# Side-chain swaps in a nanobody against CD209 antigen-like

The target is CD209 antigen-like, from Boreoeutheria: MNITLTALCYPCPRGWEHFEESCYFFSRSQKTWEASVAACQNLKAQLVIINSEAEERFLQAWEVRNKKRTWIGLSDQHHEGSWHWVDGTPLQLSFWNEGEPNNISEEDCAEYFVDGWNDSLCHLEKACICEKASSPCQPL

The starting nanobody, numbered sequentially rather than by an antibody scheme: EVQLVESGGGLVQAGESLRLSCAASGSLTDDDIAGWYRQPPGKQREGVAAIYPGGIIVYAESVKGRFAISKANAKNTVYLQMNSLRPEDTAVYYCKVEKDYAIYWGQGTQVTVSS

Computed backbone of the complex, before any changes:
Amino acid sequence: MNITLTALCYPCPRGWEHFEESCYFFSRSQKTWEASVAACQNLKAQLVIINSEAEERFLQAWEVRNKKRTWIGLSDQHHEGSWHWVDGTPLQLSFWNEGEPNNISEEDCAEYFVDGWNDSLCHLEKACICEKASSPCQPL
Amino acid sequence: EVQLVESGGGLVQAGESLRLSCAASGSLTDDDIAGWYRQPPGKQREGVAAIYPGGIIVYAESVKGRFAISKANAKNTVYLQMNSLRPEDTAVYYCKVEKDYAIYWGQGTQVTVSS
């Protein structure tokens, strides 16, 4: 009788949440926007990029449960009103809260708060969400 | 649950002053973010001023030097002192408070500045 060991494949590391093709790490450690960018890079990830309604709803459900002001990977620090993700792509699909962004030039970084996004002061310390691609899993 | 009620709006001449008040039904603390927004006729709502924790205050460029925001936590009230008013300051002014992971808006108060 032959016994074949099957390898288990986890699409995301322990402590990361899986959704679609990505893994998400919800850090409770409060950091500035720039420190959050660096912290995600140290995990081989990036500060979260939100580019679909499904992704927005997934993150919203987590934020409602955890109730933390949370940095996302979006800023307009180079030109006011010209929002770009941390990968350099311009903002196209947005989920701003009512009245946001508020056109106050010192508020150059985006946070997730309650139902959507606010612009906020980049030096404030908030939680963050890191995102990276999930590992492909092959059926055995 | 917090309710916000703005008052102090009205019709004034250019160059005059108004003071807006925003009375909150619940406690305001230093951890709460308070702000004023405005919606000019036919335009989208825009930010005017905000107070962050630690007493950090920001203003829209168009109102710097003319407007002053303050928060009196003991009175559960947010103020906007508006000096040197211009016709372009005509708008409905809204109070906003971010407290206990929730967003609260007031109903708005009309400010009309005539030439």

All structures and binding effects here are computed, not measured, and may be mistaken.

Design 1. Q: In the binder's CDR3 loop, Tyr101 rests against target Glu63, Lys67, Lys68, Phe113 and Val114, hydrogen bonding to Glu63 and the Val114 backbone. Its neighbour Ala102 only grazes target Phe113 and Val114. Does swapping tyrosine 101 to arginine and alanine 102 to tryptophan leave predicted binding better or worse? A: Far worse, so the starting nanobody remains the incumbent, the best design so far. Arg101 forms a salt bridge with target Glu63 and touches Val64 and Lys67, while Trp102 adds little contact. The new charge pair probably cannot replace the ring's broad fit, though the bulky tryptophan may share the blame.

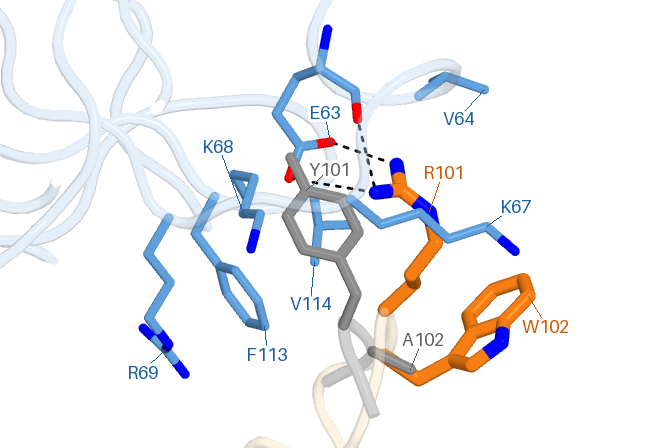
Tyrosine 101 to arginine and alanine 102 to tryptophan, with old side chains gray, new ones orange, and target residues including Glu63, Lys67 and Phe113 blue. Each close-up shows one of several predicted models, with close polar atoms joined by dashes; the discussion ignores those that don't recur across predictions.

Design 2. Q: Binder Tyr59, in CDR2, skims target Ile104 and Glu106. Binder Glu98, in CDR3, pairs with target Arg69, leans on Phe113 and hydrogen bonds to Asn118, but lies near the like charges of Glu100 and Glu111. True or false: tyrosine 59 to tryptophan plus glutamate 98 to aspartate weakens predicted binding. A: True, it weakens. The shorter Asp98 keeps the salt bridge and the Phe113 contact, and withdraws from both Asn118 and the acids. Trp59 stays peripheral. Either swap could be responsible.

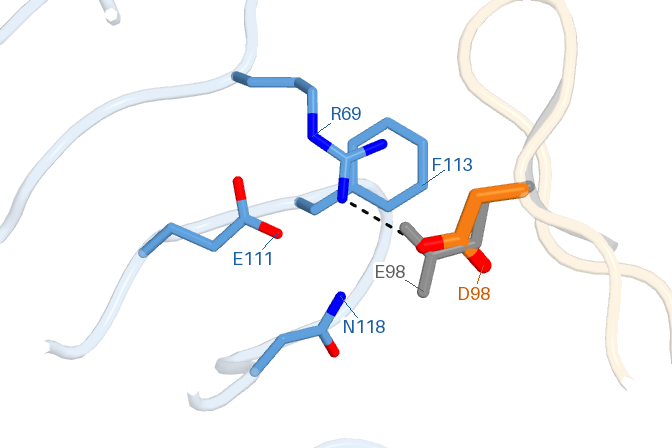
Glutamate 98 to aspartate, with target Arg69, Glu111, Phe113 and Asn118.

Design 3. Q: In CDR2, binder Ile56 just reaches target Leu121 and Leu124, and Tyr59 just reaches Ile104 and Glu106. Would isoleucine 56 to valine with tyrosine 59 to arginine be a gain or a loss? A: Neither; predicted binding is about equal, and the incumbent stays. Both new residues remain at the fringe, which may explain why they are tolerated, although binder Tyr101 no longer presses against target Glu63.

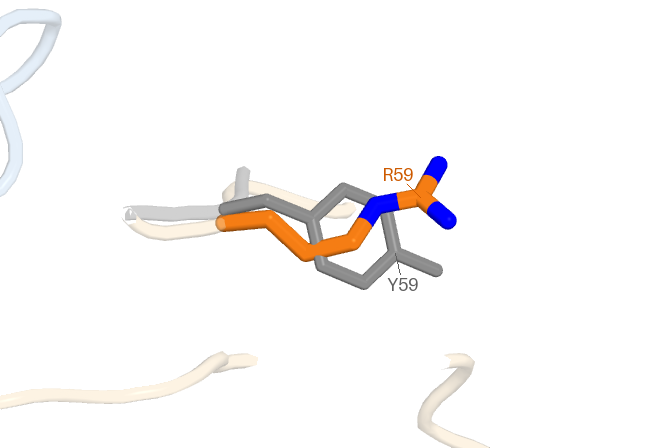
Tyrosine 59 to arginine, with no target residue close enough to draw.

Design 4. Q: Binder Ile56 brushes the target's Leu121 and Leu124, and binder Ala102 its Phe113 and Val114. With isoleucine 56 to tyrosine and alanine 102 to proline, does the nanobody bind more tightly than the incumbent? A: No, it is predicted to bind far more weakly. No reliable binding arrangement emerges, so contacts cannot explain the loss. Proline might distort the CDR3 backbone, or tyrosine might crowd the edge of the site.

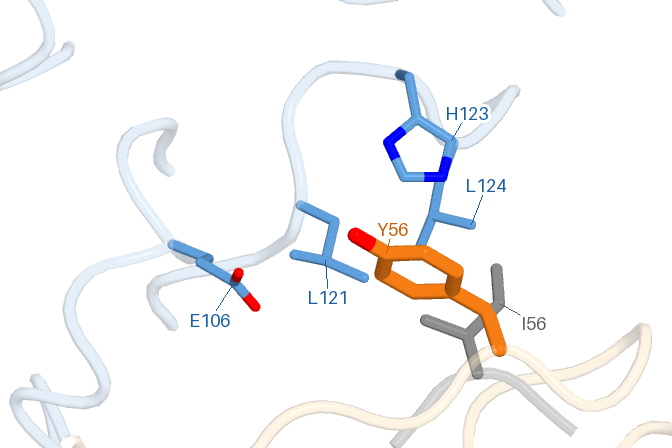
Isoleucine 56 to tyrosine, with target Glu106, Leu121, His123 and Leu124.

Design 5. Q: Binder Tyr52, in CDR2, lies against target Leu121 and Leu124 and hydrogen bonds to Glu107, while binder Glu98 engages target Arg69, Phe113 and Asn118. Does tyrosine 52 to isoleucine with glutamate 98 to glycine strengthen the hold? A: No, modelled binding gets much weaker, and the nanobody cannot be placed with confidence. Removing an aromatic ring and a salt bridge together plausibly loosens two loops at once.

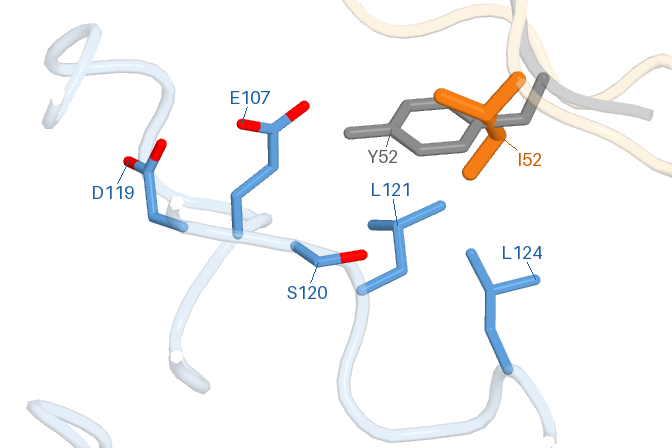
Tyrosine 52 to isoleucine, laid onto the incumbent's pose near target Glu107, Leu121 and Leu124.

Design 6. Q: Binder Ile103, in CDR3, covers target Phe113 and Val114, while binder Tyr59 lightly touches target Ile104 and Glu106. After tyrosine 59 to aspartate and isoleucine 103 to valine, how does the design compare with the incumbent? A: It is predicted to bind worse. Val103 keeps Phe113 but loses Val114, and Asp59 only grazes Ile104. Binder Val58 gains contact with target Glu107, while binder Tyr101 eases off target Glu63. Thinner hydrophobic cover is one likely cost, and another acid near target Glu106 may add to it.

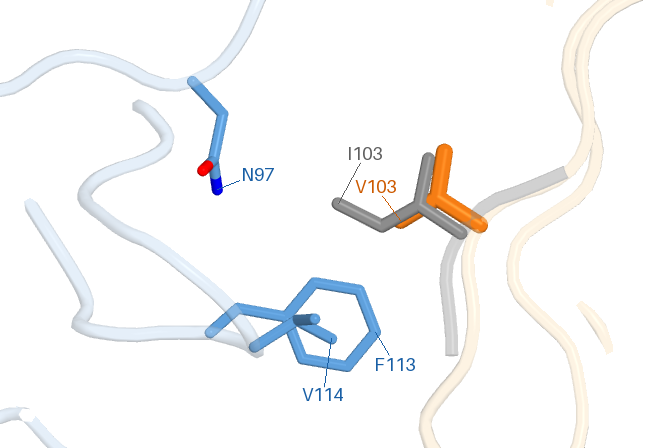
Isoleucine 103 to valine, with target Asn97, Phe113 and Val114.

Design 7. Q: Binder Tyr52 meets the target's Glu107, Leu121 and Leu124, and binder Glu98 pairs with its Arg69. Is binding better or worse after tyrosine 52 to arginine and glutamate 98 to lysine? A: Much worse, by prediction, with no dependable structure of the complex. Lysine would face Arg69 with a like charge, and arginine would bring a charge to the leucines, so both swaps are plausible causes.

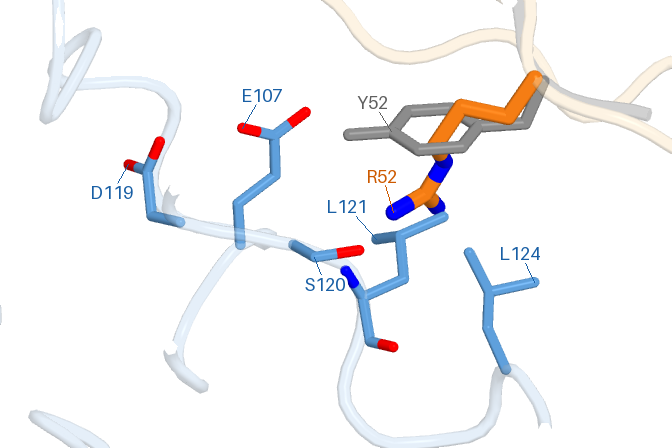
Tyrosine 52 to arginine, overlaid on the incumbent's pose beside target Glu107, Asp119, Leu121 and Leu124.

Design 8. Q: Binder Tyr52 hydrogen bonds to target Glu107, and binder Tyr101 spans the target from Glu63 and Lys67 to Phe113 and Val114. True or false: tyrosine 52 to phenylalanine with tyrosine 101 to glutamine makes a weaker binder. A: True, and the predicted drop is large. Phe52 loses the hydrogen bond but keeps the ring's packing. Gln101 holds only target Lys67, bonding to its backbone. The contacts point to position 101 as the larger loss, though the swaps are not tested apart.

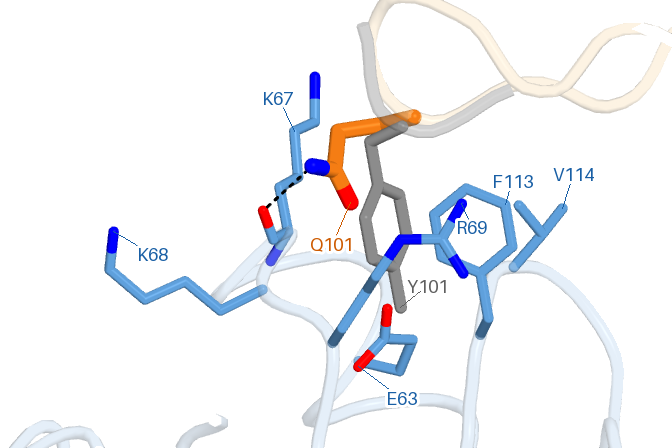
Tyrosine 101 to glutamine, with target Glu63, Lys67, Lys68, Phe113 and Val114.

Design 9. Q: In CDR1, binder Ile33 grazes target Arg69, and binder Ala34 makes no lasting contact. Would isoleucine 33 to threonine with alanine 34 to valine be a gain or a loss? A: Neither in predicted binding, so the incumbent stays. Neither new residue engages the target any further. Binder Ile56 settles against target Leu121, perhaps offsetting the hydrogen bonds that binder Gly47 and Tyr52 lose with target Asn102 and Glu107, respectively.

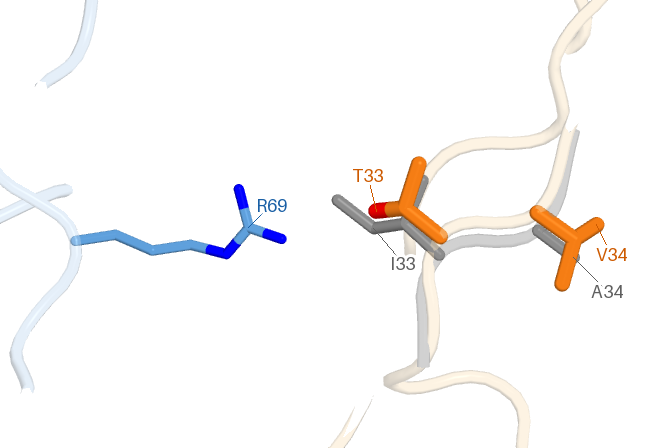
Isoleucine 33 to threonine and alanine 34 to valine, with target Arg69.

Design 10. Q: Binder Ile33 sits at the edge of target Arg69, and binder Lys99, in CDR3, has no consistent partner on the target. Does the design with isoleucine 33 to glutamine and lysine 99 to glutamine bind more tightly? A: Yes, it is predicted to, and both swaps enter the new incumbent. The contacts do not explain why: Gln33 still only brushes Arg69, and Gln99 finds no partner. Shedding a positive charge may suit a loop that binds near target Lys67, Lys68 and Arg69.

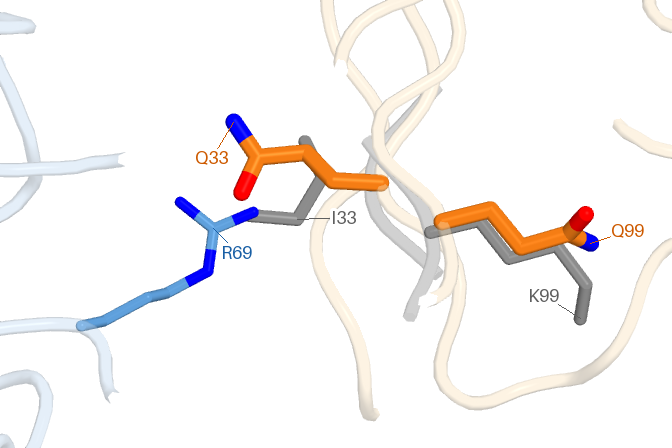
Isoleucine 33 to glutamine and lysine 99 to glutamine, with target Arg69.

Design 11. Q: In this incumbent, Val58 of CDR2 touches target Ile104, Glu106 and Leu121. Binder Glu98 still meets target Arg69, Phe113 and Asn118, close to Glu100 and Glu111. Does valine 58 to alanine with glutamate 98 to aspartate strengthen the hold? A: Yes, computed binding strengthens, and both swaps carry forward. Ala58 touches only Leu121. Asp98 keeps Arg69 and Phe113, gives up Asn118 and clears the two acids, while binder Gln33 now packs against Arg69 and hydrogen bonds to it. The gain survives some costs: binder Tyr52 loses its bond to target Glu107, and target Glu106 trades a salt bridge with binder Lys64 for proximity to binder Glu61. Reduced repulsion at position 98 may help, but Asp98 also appears in the loss of design 2, so the accompanying residues evidently matter.

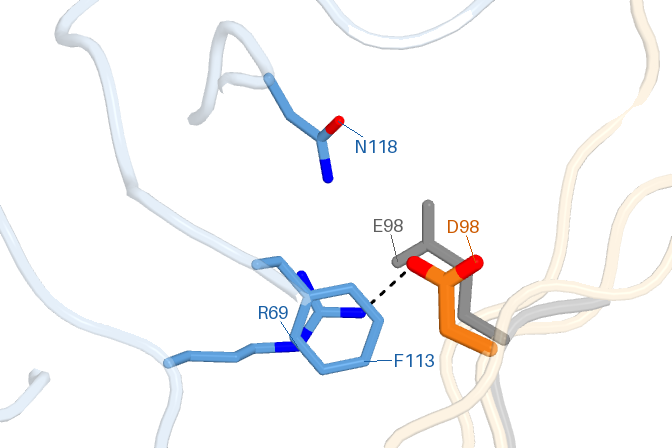
Glutamate 98 to aspartate, with target Arg69, Phe113 and Asn118.

Design 12. Q: Binder Tyr52 rests on target Leu121 and Leu124, and binder Lys96, in CDR3, forms a salt bridge with target Glu100. Following tyrosine 52 to leucine and lysine 96 to threonine, how does binding compare with the incumbent's? A: It is predicted to be far worse, and the binder's placement becomes uncertain. Threonine cannot supply the charge pair, and leucine may be a poor substitute for a flat ring.

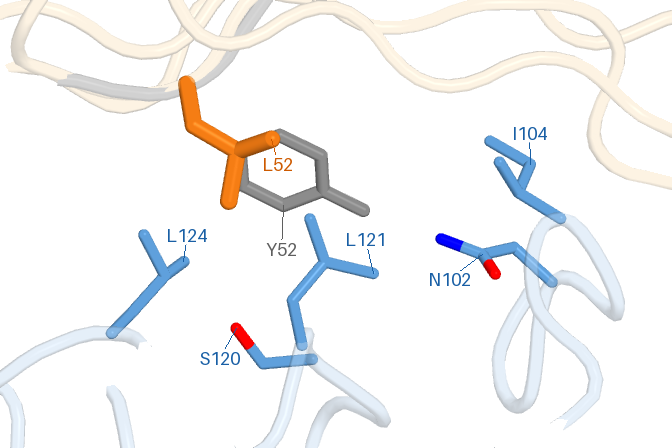
Tyrosine 52 to leucine, laid onto the incumbent's pose near target Ile104, Leu121 and Leu124.

Design 13. Q: Binder Tyr52 lies on the two target leucines, and binder Ala102 skirts target Phe113 and Val114. After tyrosine 52 to arginine and alanine 102 to valine, does the nanobody hold the target more or less firmly than the incumbent? A: Far less firmly in the prediction, again without a trustworthy pose. Unlike design 7, this one retains an acid at binder position 98, which adds to the suspicion that arginine suits the leucine patch poorly. Val102 may also contribute.

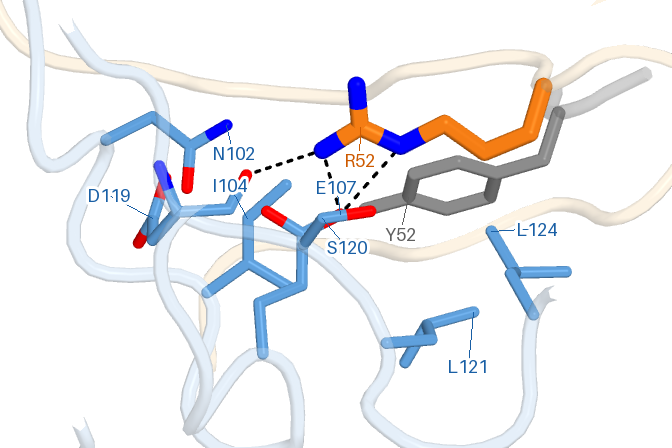
Tyrosine 52 to arginine, with target Ile104, Glu107, Asp119, Leu121 and Leu124.

Design 14. Q: Binder Ala58 touches target Leu121, and binder Tyr59 skims target Ile104. True or false: alanine 58 to leucine with tyrosine 59 to lysine weakens binding. A: True, predicted binding falls sharply. Yet Leu58 reaches target Ile104, Glu106, Glu107 and Leu121, and binder Tyr52 regains its bond to Glu107. Lys59 stays marginal, and binder Gln33 loses its packing against target Arg69. These contacts do not readily explain so large a drop; perhaps leucine is too bulky or greasy beside two acids.

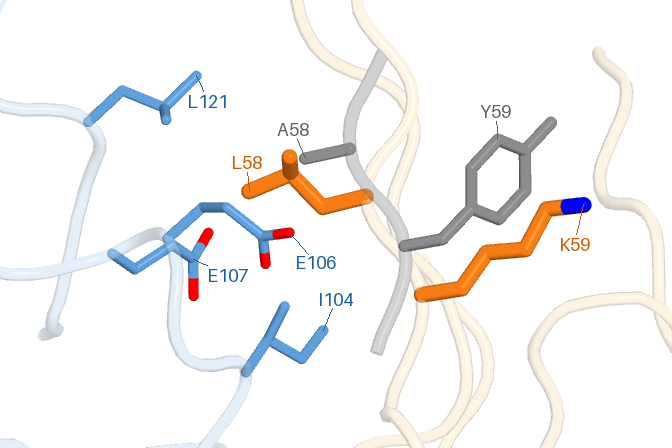
Alanine 58 to leucine and tyrosine 59 to lysine, with target Ile104, Glu106, Glu107 and Leu121.

Design 15. Q: Binder Asp98 holds the target's Arg69 and Phe113, and binder Tyr101 nestles among its Glu63, Lys67, Lys68, Phe113 and Val114. Would aspartate 98 to tyrosine with tyrosine 101 to isoleucine be a gain or a loss? A: A large predicted loss. Tyr98 hydrogen bonds to target Glu100 and touches Phe113 and Asn118, but the salt bridge is gone, and Ile101 reaches only Lys67. The new contacts apparently cannot repay the loss of both the charge pair and the ring at 101.

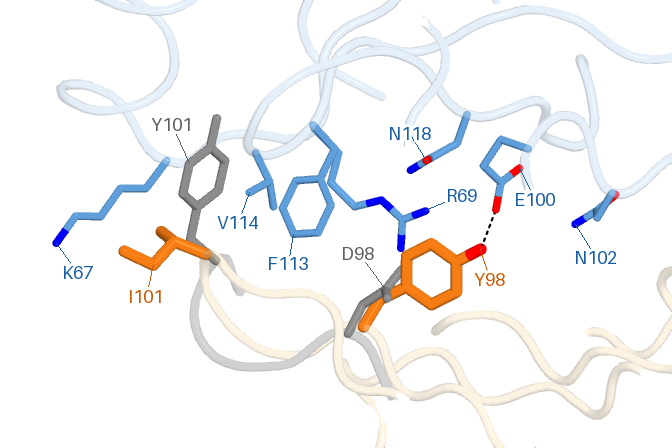
Aspartate 98 to tyrosine and tyrosine 101 to isoleucine, with target Lys67, Arg69, Glu100, Phe113 and Asn118.

Design 16. Q: Binder Asp98 pairs with target Arg69, while binder Ala102 hardly meets target Phe113 and Val114. Does aspartate 98 to glutamine with alanine 102 to phenylalanine give tighter binding? A: No, binding is expected to be weaker. Gln98 hydrogen bonds to target Arg69 and Asn118 and keeps Phe113, while Phe102 gains no real contact. Binder Gln33 stops packing against Arg69, and binder Tyr101 loses a bond to the backbone of target Glu63. A neutral amide probably holds Arg69 less well than an acid does, though added bulk at 102 could also hurt.

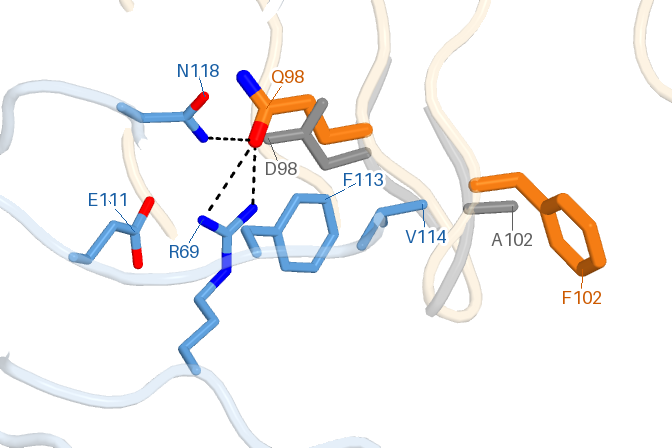
Aspartate 98 to glutamine and alanine 102 to phenylalanine, with target Arg69, Phe113, Val114 and Asn118.

The best overall is design 11, carrying Gln33, Ala58, Asp98 and Gln99: EVQLVESGGGLVQAGESLRLSCAASGSLTDDDQAGWYRQPPGKQREGVAAIYPGGIIAYAESVKGRFAISKANAKNTVYLQMNSLRPEDTAVYYCKVDQDYAIYWGQGTQVTVSS

It is predicted to bind better than the starting nanobody, with moderate confidence in the modelled interface.

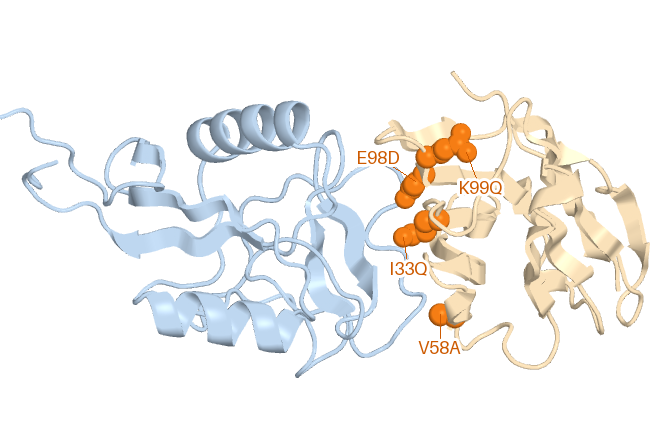
The final complex, with the target pale blue, the binder pale orange and side chains that differ from the start as orange spheres.

The predictions favor tyrosines at binder positions 101 and 52, the first bridging target Glu63, Lys67, Lys68, Phe113 and Val114, the second covering Leu121 and Leu124. Every design replacing either fares far worse, though always alongside another swap. The predictions also favor matched charges: an acid at binder position 98, supported by Gln33, for target Arg69, and binder Lys96 for target Glu100. Binder Ile103 provides hydrophobic cover for target Phe113 and Val114. The unchanged framework contributes too, with Tyr37 bonding to target Glu100 and Asn102, Gly47 to target Asn102, and Arg45 to target Glu98.

Around that core, the paired swaps tentatively favor small side chains at binder positions 58 and 102 and a neutral one at 99. They argue against removing the tyrosine rings, breaking the salt bridges of binder positions 96 and 98, or adding bulk merely to touch more of the target.